The target is pleckstrin homology domain-containing family M member 1-like isoform X1 from Dysidea avara.

Target sequence (possibly a single domain): MSSKKSEKERKDKIFKELSAVINNDQSARYFCDVLEAVFLHGLKNPKSLWPCLALLIPENIKLVLSALRNSQSDIWKCRAWLRLALVKGRLLEFFETLQKHTTTLQTHYSIEAFLRDPELCEVVLQLLKGVAGF

Starting minibinder sequence: SNIPKGTQEALEELRKVLEKNVGKEIAKIIKNAFVLVAEYTDSERVKKFIKSLIKFLRKNSGKKSSKELAIESIQKGEKEFGQLFVIAILIAA

Predicted structure:
Amino acid sequence: MSSKKSEKERKDKIFKELSAVINNDQSARYFCDVLEAVFLHGLKNPKSLWPCLALLIPENIKLVLSALRNSQSDIWKCRAWLRLALVKGRLLEFFETLQKHTTTLQTHYSIEAFLRDPELCEVVLQLLKGVAGF
Amino acid sequence: SNIPKGTQEALEELRKVLEKNVGKEIAKIIKNAFVLVAEYTDSERVKKFIKSLIKFLRKNSGKKSSKELAIESIQKGEKEFGQLFVIAILIAA
């Protein structure tokens, strides 16, 4: 009884938080817009954003994102993934994994890109570690 | 669960039909999305829709690829339940 009720309460909280992020709640929208700008900065070809990120996204999640009505927009899929990663606490792990894929970054990003600046990325990593739910 | 027994039975039947057509992990994701939808809207409406989705899957089993069936099942859910389904399936994923 208590474990079932506690699990339902936990699911209800996650549902409300994800709904706020997906429905473009103002504070969540601002944070996600900043993250999007980081991933877009210094990108050599805007059309390569999704191919770059999709290499690191679980296959089941890619299928779901590709099936939804806005799936034809790669930018929508990227935004949805970033929001999902934030809510699920997977954003830190994703960012760390991307940072290890040096060849992928070199292929898709100019030398001046935010994602290729080790000092800026370390600051972002520390900020992500300090935020609850990451 | 607060979901009526008839709807729970339809959800379990859907999961089994999906497993045969789209694999265990995708089937679980889709079924769990409809469990969440049924908790926040009319469960009889969800049951009716699930039965139509089962008919679609059985009719198209062996005629469409696993990927096509998974995508179309998700798209049908989004068309019927809109934003509620989008939120539910992302949570389930």

Every structure and every gain, loss or tie described here is computed, not measured.

## Round 1: E78N

Binder E78, in helix 4, lies against target loop residues L68 and R69 and hydrogen bonds to the R69 backbone. With E78N, predicted affinity decreases. The asparagine only grazes L68, probably because it is too short to reach along the loop and keep the hydrogen bond.

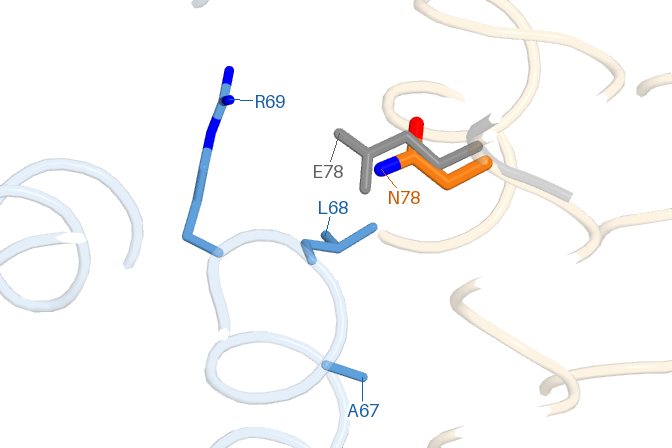
E78N beside target A67, L68 and R69, with the old side chain gray, the new one orange and target residues blue. Throughout, dashed lines are the polar contacts of just the one model drawn; the description keeps to bonds found in a majority of the models.

## Round 2: N2T

N2T alters a loop residue near the binder's N-terminus that has no lasting contact with the target. The variant scores level with the starting design. Threonine also stays clear of the target, which likely explains the tie.

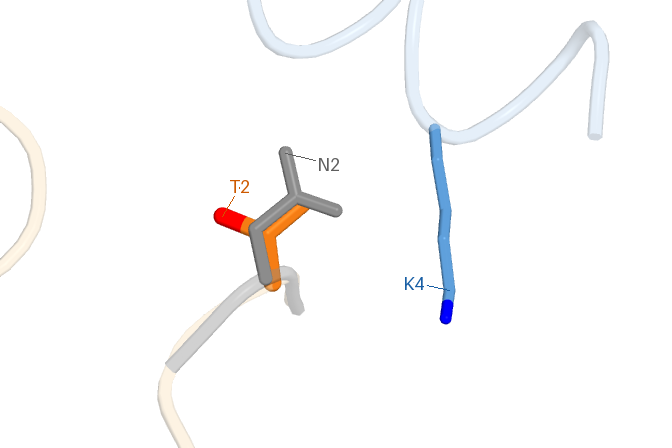
N2T and target K4, with the old binder superimposed on the new pose.

## Round 3: K67M+E78D+I89F+L90Y

Binder K67 brushes target L63, and E78 holds the target loop. In binder helix 5, I89 rests on target V64 and L68, and L90 on target I22. Predicted affinity decreases sharply. The variant cannot be placed reliably on the target. Larger rings may crowd the hydrophobic contacts, and aspartate may fall short of the loop, but no single replacement can be blamed.

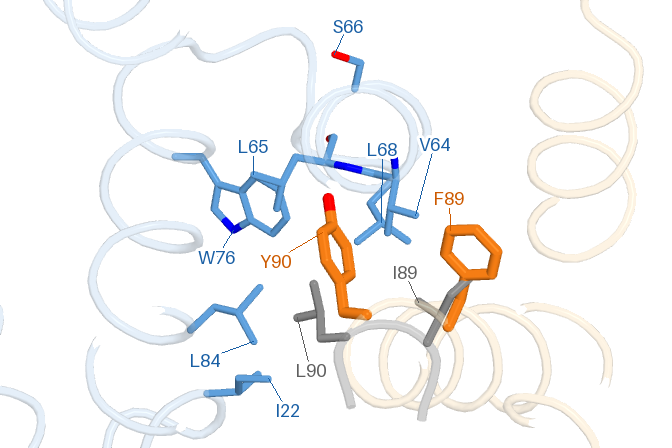
L90Y and I89F near target I22, V64, L65 and L68, with the variant superimposed on the earlier design's pose.

## Round 4: Y40N

Binder Y40, in helix 2, hydrogen bonds to target D12 and leans on target F15. Y40N leaves predicted affinity essentially unchanged. Asparagine keeps neither contact, and binder L84 and I87 also lose touch with F15, so the tyrosine appears less important than its contacts suggest.

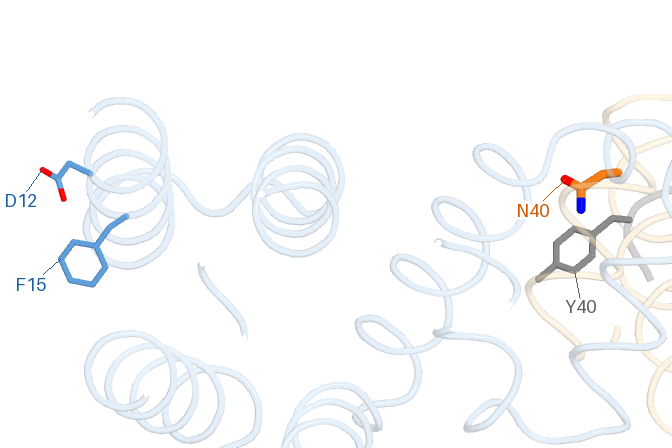
Y40N with target D12 and F15.

## Round 5: I74V+Q75R+E78R+Q83N

Binder I74 sits against target V64, A67 and L68. Binder Q75 and E78 hydrogen bond to the backbone of target A67 and R69, respectively, and binder Q83 to target N23. The combination scores far below the starting design, and its position on the target is uncertain. New arginines near target R69 could be repelled, and valine offers less hydrophobic surface, though these effects cannot be separated.

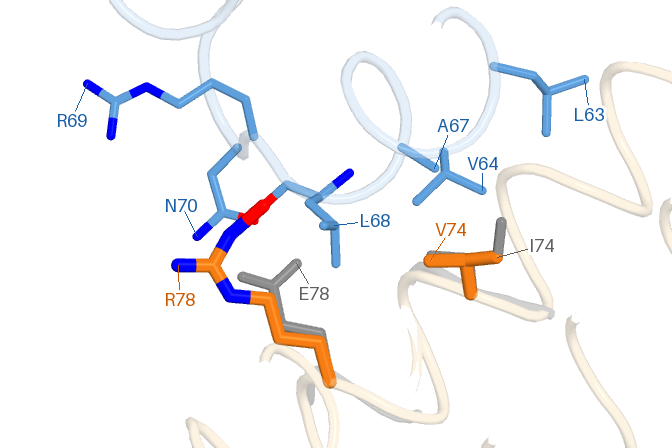
E78R and I74V near target V64, A67, L68 and R69.

## Round 6: E78I

E78I puts a branched hydrophobic side chain in place of the binder glutamate that contacts target L68 and R69. Predicted affinity decreases, and no dependable binding arrangement emerges. Together with E78N, this suggests that the site favors glutamate's combination of reach and hydrogen bonding.

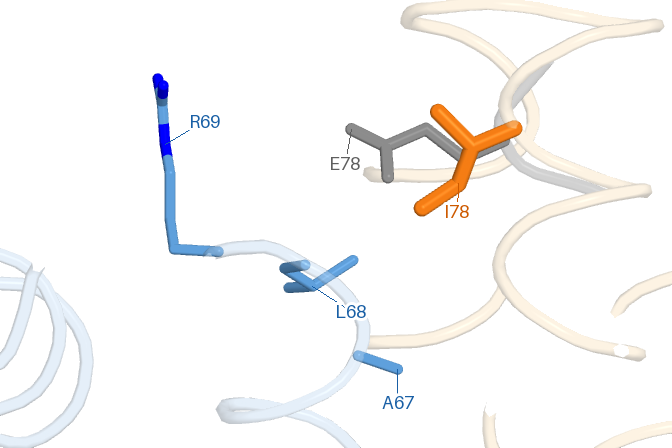
E78I with target A67, L68 and R69.

## Round 7: I91A

Binder I91, late in helix 5, contacts target F15 and L18, and its backbone hydrogen bonds to target K88. I91A scores above the starting design and becomes the best design so far. Alanine settles against target I14 and F15. Binder L36 now reaches F15, and binder E39 forms a salt bridge with target K8, although it also nears the like-charged D12. The smaller side chain may let binder helix 2 seat closer to this target helix.

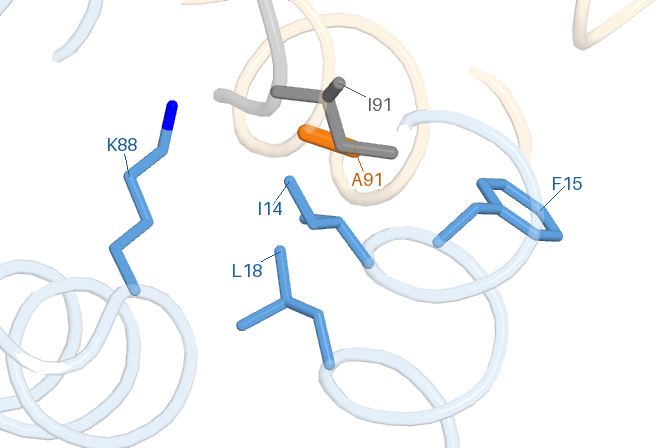
I91A among target I14, F15, L18 and K88.

## Round 8: K31Y

K31Y changes a residue of binder helix 2 that makes no persistent contact with the target. Predicted affinity increases, and the replacement is carried forward. The contacts do not explain the gain: tyrosine finds no stable partner either, while binder I74 loses target L68 and the hydrogen bonds from binder Q75 and Q83 disappear.

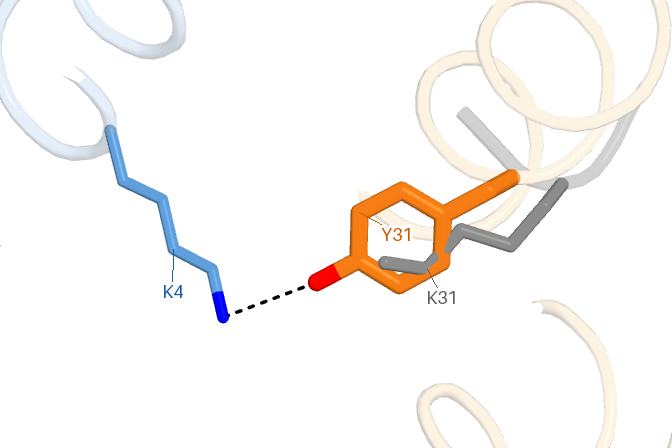
K31Y and target K4.

## Round 9: Y40R+V46T+I71K+L84I

Binder Y40 contacts target D12 and F15, while V46, in helix 3, is away from the interface. Binder I71 lies on target L63 and A67, and binder L84 on F15. This set scores above the best design so far and is kept whole.

R40 forms a salt bridge with D12 while staying against F15. K71 retains the L63 and A67 contacts and adds a hydrogen bond to target S66. T46 remains out of contact, and I84 only skims F15. Arginine and lysine plausibly help by pairing a long aliphatic stem with a polar tip, but neither is tested alone.

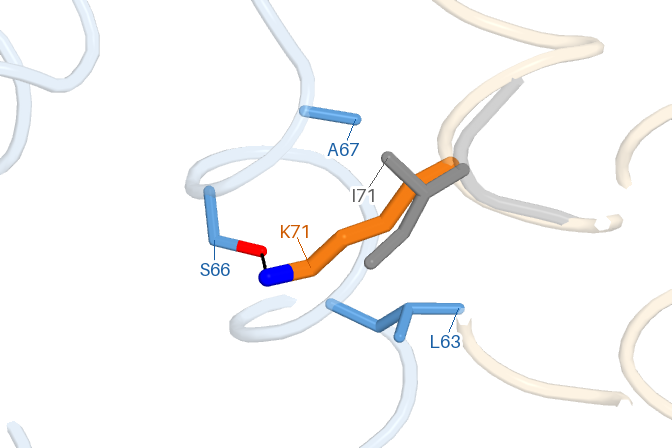
I71K with target L63, S66 and A67.

## Round 10: E78I+Q83E+A88G+A91N

Binder E78 grips the target loop, and Q83 again hydrogen bonds to target N23. Binder A88 touches target F15, and A91 both I14 and F15. The result is a large decrease in predicted affinity.

The binder shifts on the target. I78 keeps only L68, E83 and G88 lose contact, and N91 trades its hydrophobic contacts for a backbone hydrogen bond to target K88. E78I is already unfavorable alone in round 6, and glycine may also weaken helix 5, but each replacement's share is unknown.

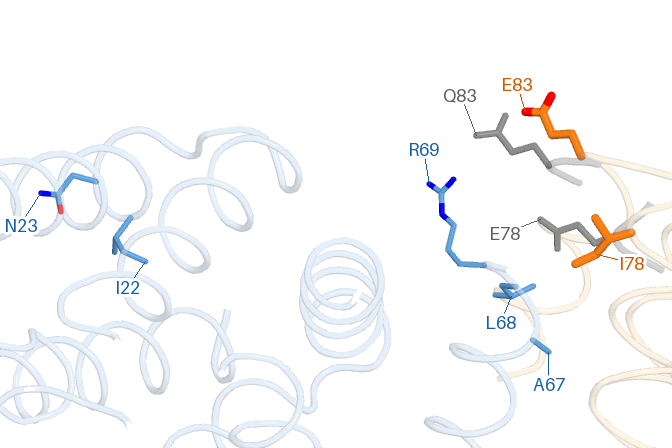
E78I and Q83E near target I22, N23, L68 and R69.

## Round 11: E25Q

Binder E25, in helix 2, now only brushes target N60. Predicted affinity holds steady with E25Q, which is not kept. Glutamine makes no lasting contact, so the original one probably contributes little.

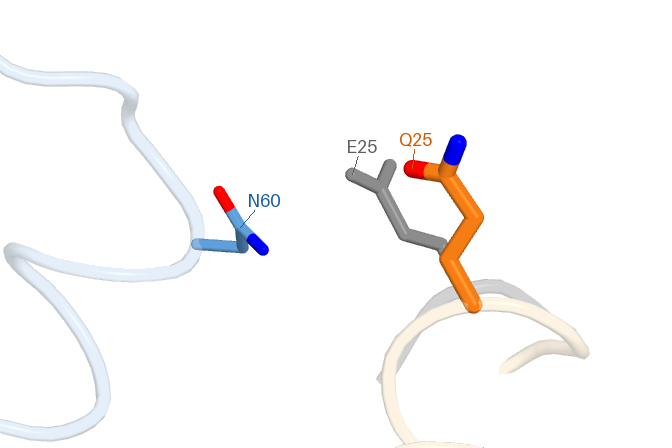
E25Q and target N60.

## Round 12: I89V

Binder I89 rests on target V64 and L68. I89V scores about the same as the best design so far and is not adopted. Valine keeps V64 but loses L68, perhaps at little cost because other binder residues also cover that leucine.

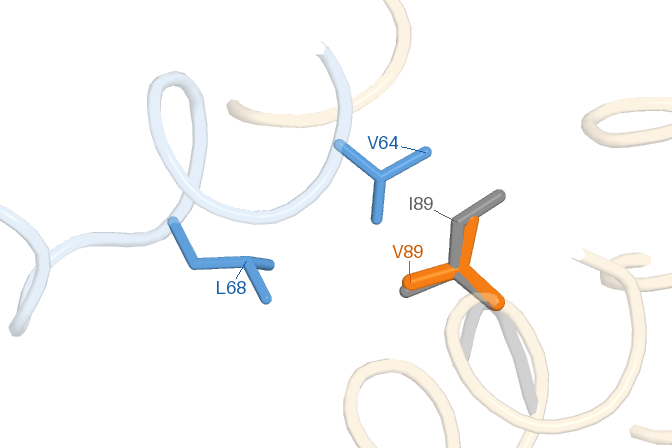
I89V with target V64 and L68.

## Round 13: I84S

Binder I84 is in marginal contact with target F15. I84S makes no clear difference to predicted affinity, and isoleucine stays. Serine touches F15 just as lightly, suggesting that this edge position does not need hydrophobic bulk.

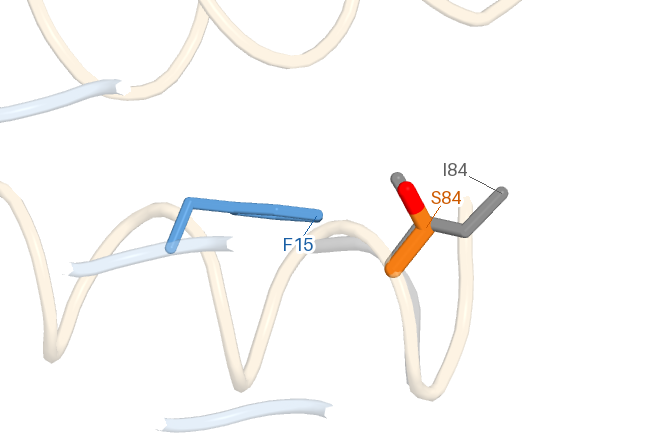
I84S and target F15.

## Round 14: E39K

Binder E39 forms a salt bridge with target K8 but sits near negatively charged target D12. The charge reversal E39K scores on a par with the best design so far and is not retained. Lysine gives up the bridge and only grazes D12. Lost attraction and relieved repulsion may roughly cancel.

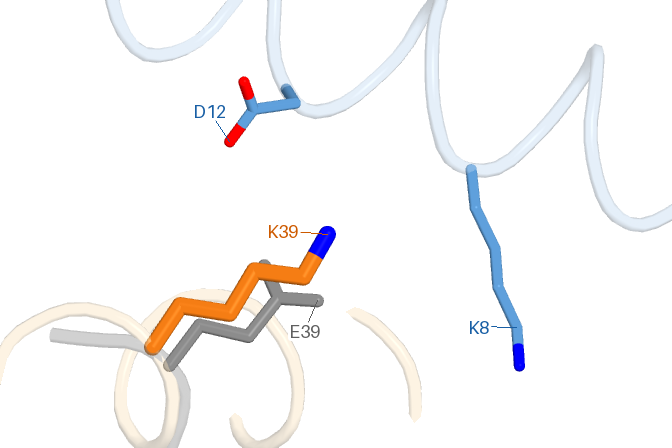
E39K with target K8 and D12.

## Round 15: N32F

Binder N32, in helix 2, makes glancing contact with target E7 and K11. With N32F, predicted affinity increases, giving a new best design so far. The ring lies against target E7 and K8, probably covering the aliphatic parts of these charged side chains. Binder K28 also comes to rest on E7, and binder E12 gains a salt bridge with target K4, though binder R15 brings a like charge close to that lysine.

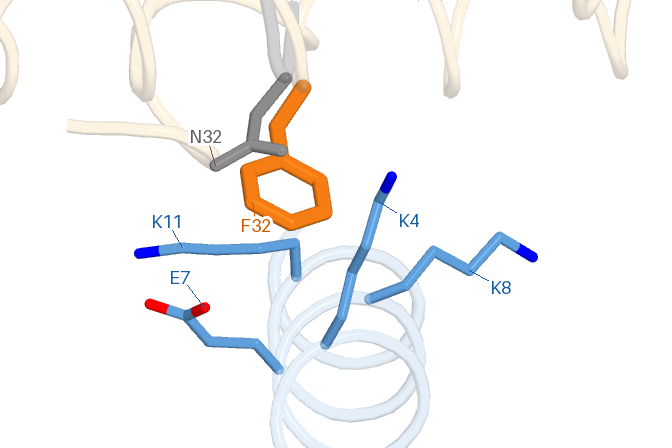
N32F among target K4, E7, K8 and K11.

## Round 16: L36F

Binder L36 contacts target K11, D12 and F15. Predicted affinity is much the same with L36F, so leucine remains. The ring keeps those contacts and extends to target K8. There seems to be room for it, but the extra contact brings no evident benefit.

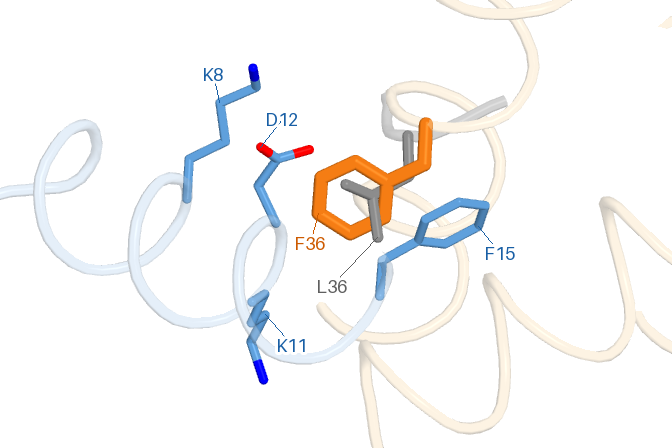
L36F with target K8, K11, D12 and F15.

## Final design

The best design overall comes from round 15 and carries K31Y+N32F+Y40R+V46T+I71K+L84I+I91A. It scores far above the starting design, and its interface is predicted with confidence. In this model, binder Y31 does reach the target, lying against K4 and hydrogen bonding to it.

Final sequence: SNIPKGTQEALEELRKVLEKNVGKEIAKIIYFAFVLVAERTDSERTKKFIKSLIKFLRKNSGKKSSKELAKESIQKGEKEFGQIFVIAILAAA

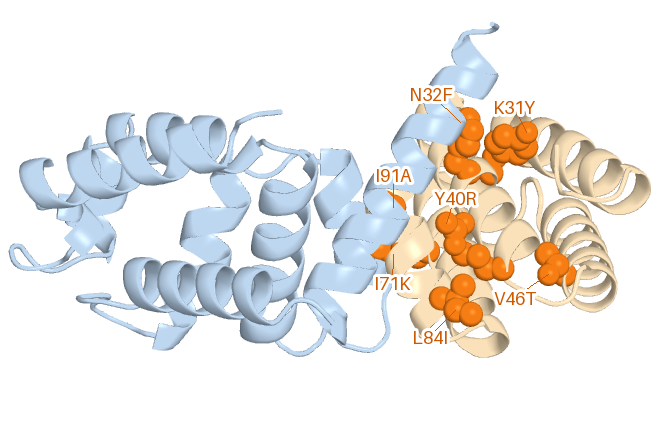
The final complex, with the target pale blue, the binder pale orange and side chains that differ from the start as orange spheres.

## What the target favors

The predictions favor hydrophobic coverage of two target surfaces. Binder L36, I87, A88 and A91 gather around target F15, with small alanine preferred to isoleucine at position 91. Binder I74, V86 and I89 cover the patch formed by target V64 and L68, where valine also serves at position 89. At the neighboring target loop, glutamate is favored at binder position 78, reaching the R69 backbone.

Along the charged target stretch from K4 to D12, aromatic side chains are favored at binder positions 31 and 32. Long basic residues fit at binder position 40, facing target D12, and at 71, beside target S66, although their benefit is seen only within a group. Binder positions 2, 25, 36, 39 and 84 tolerate the single replacements tried, as does 40 with asparagine.

The predictions argue against asparagine or isoleucine at binder position 78. Large rings at 89 and 90, arginines at 75 and 78, and glycine at 88 with asparagine at 91 also warrant caution, but these appear only in combinations that also replace E78, so their own cost is unresolved.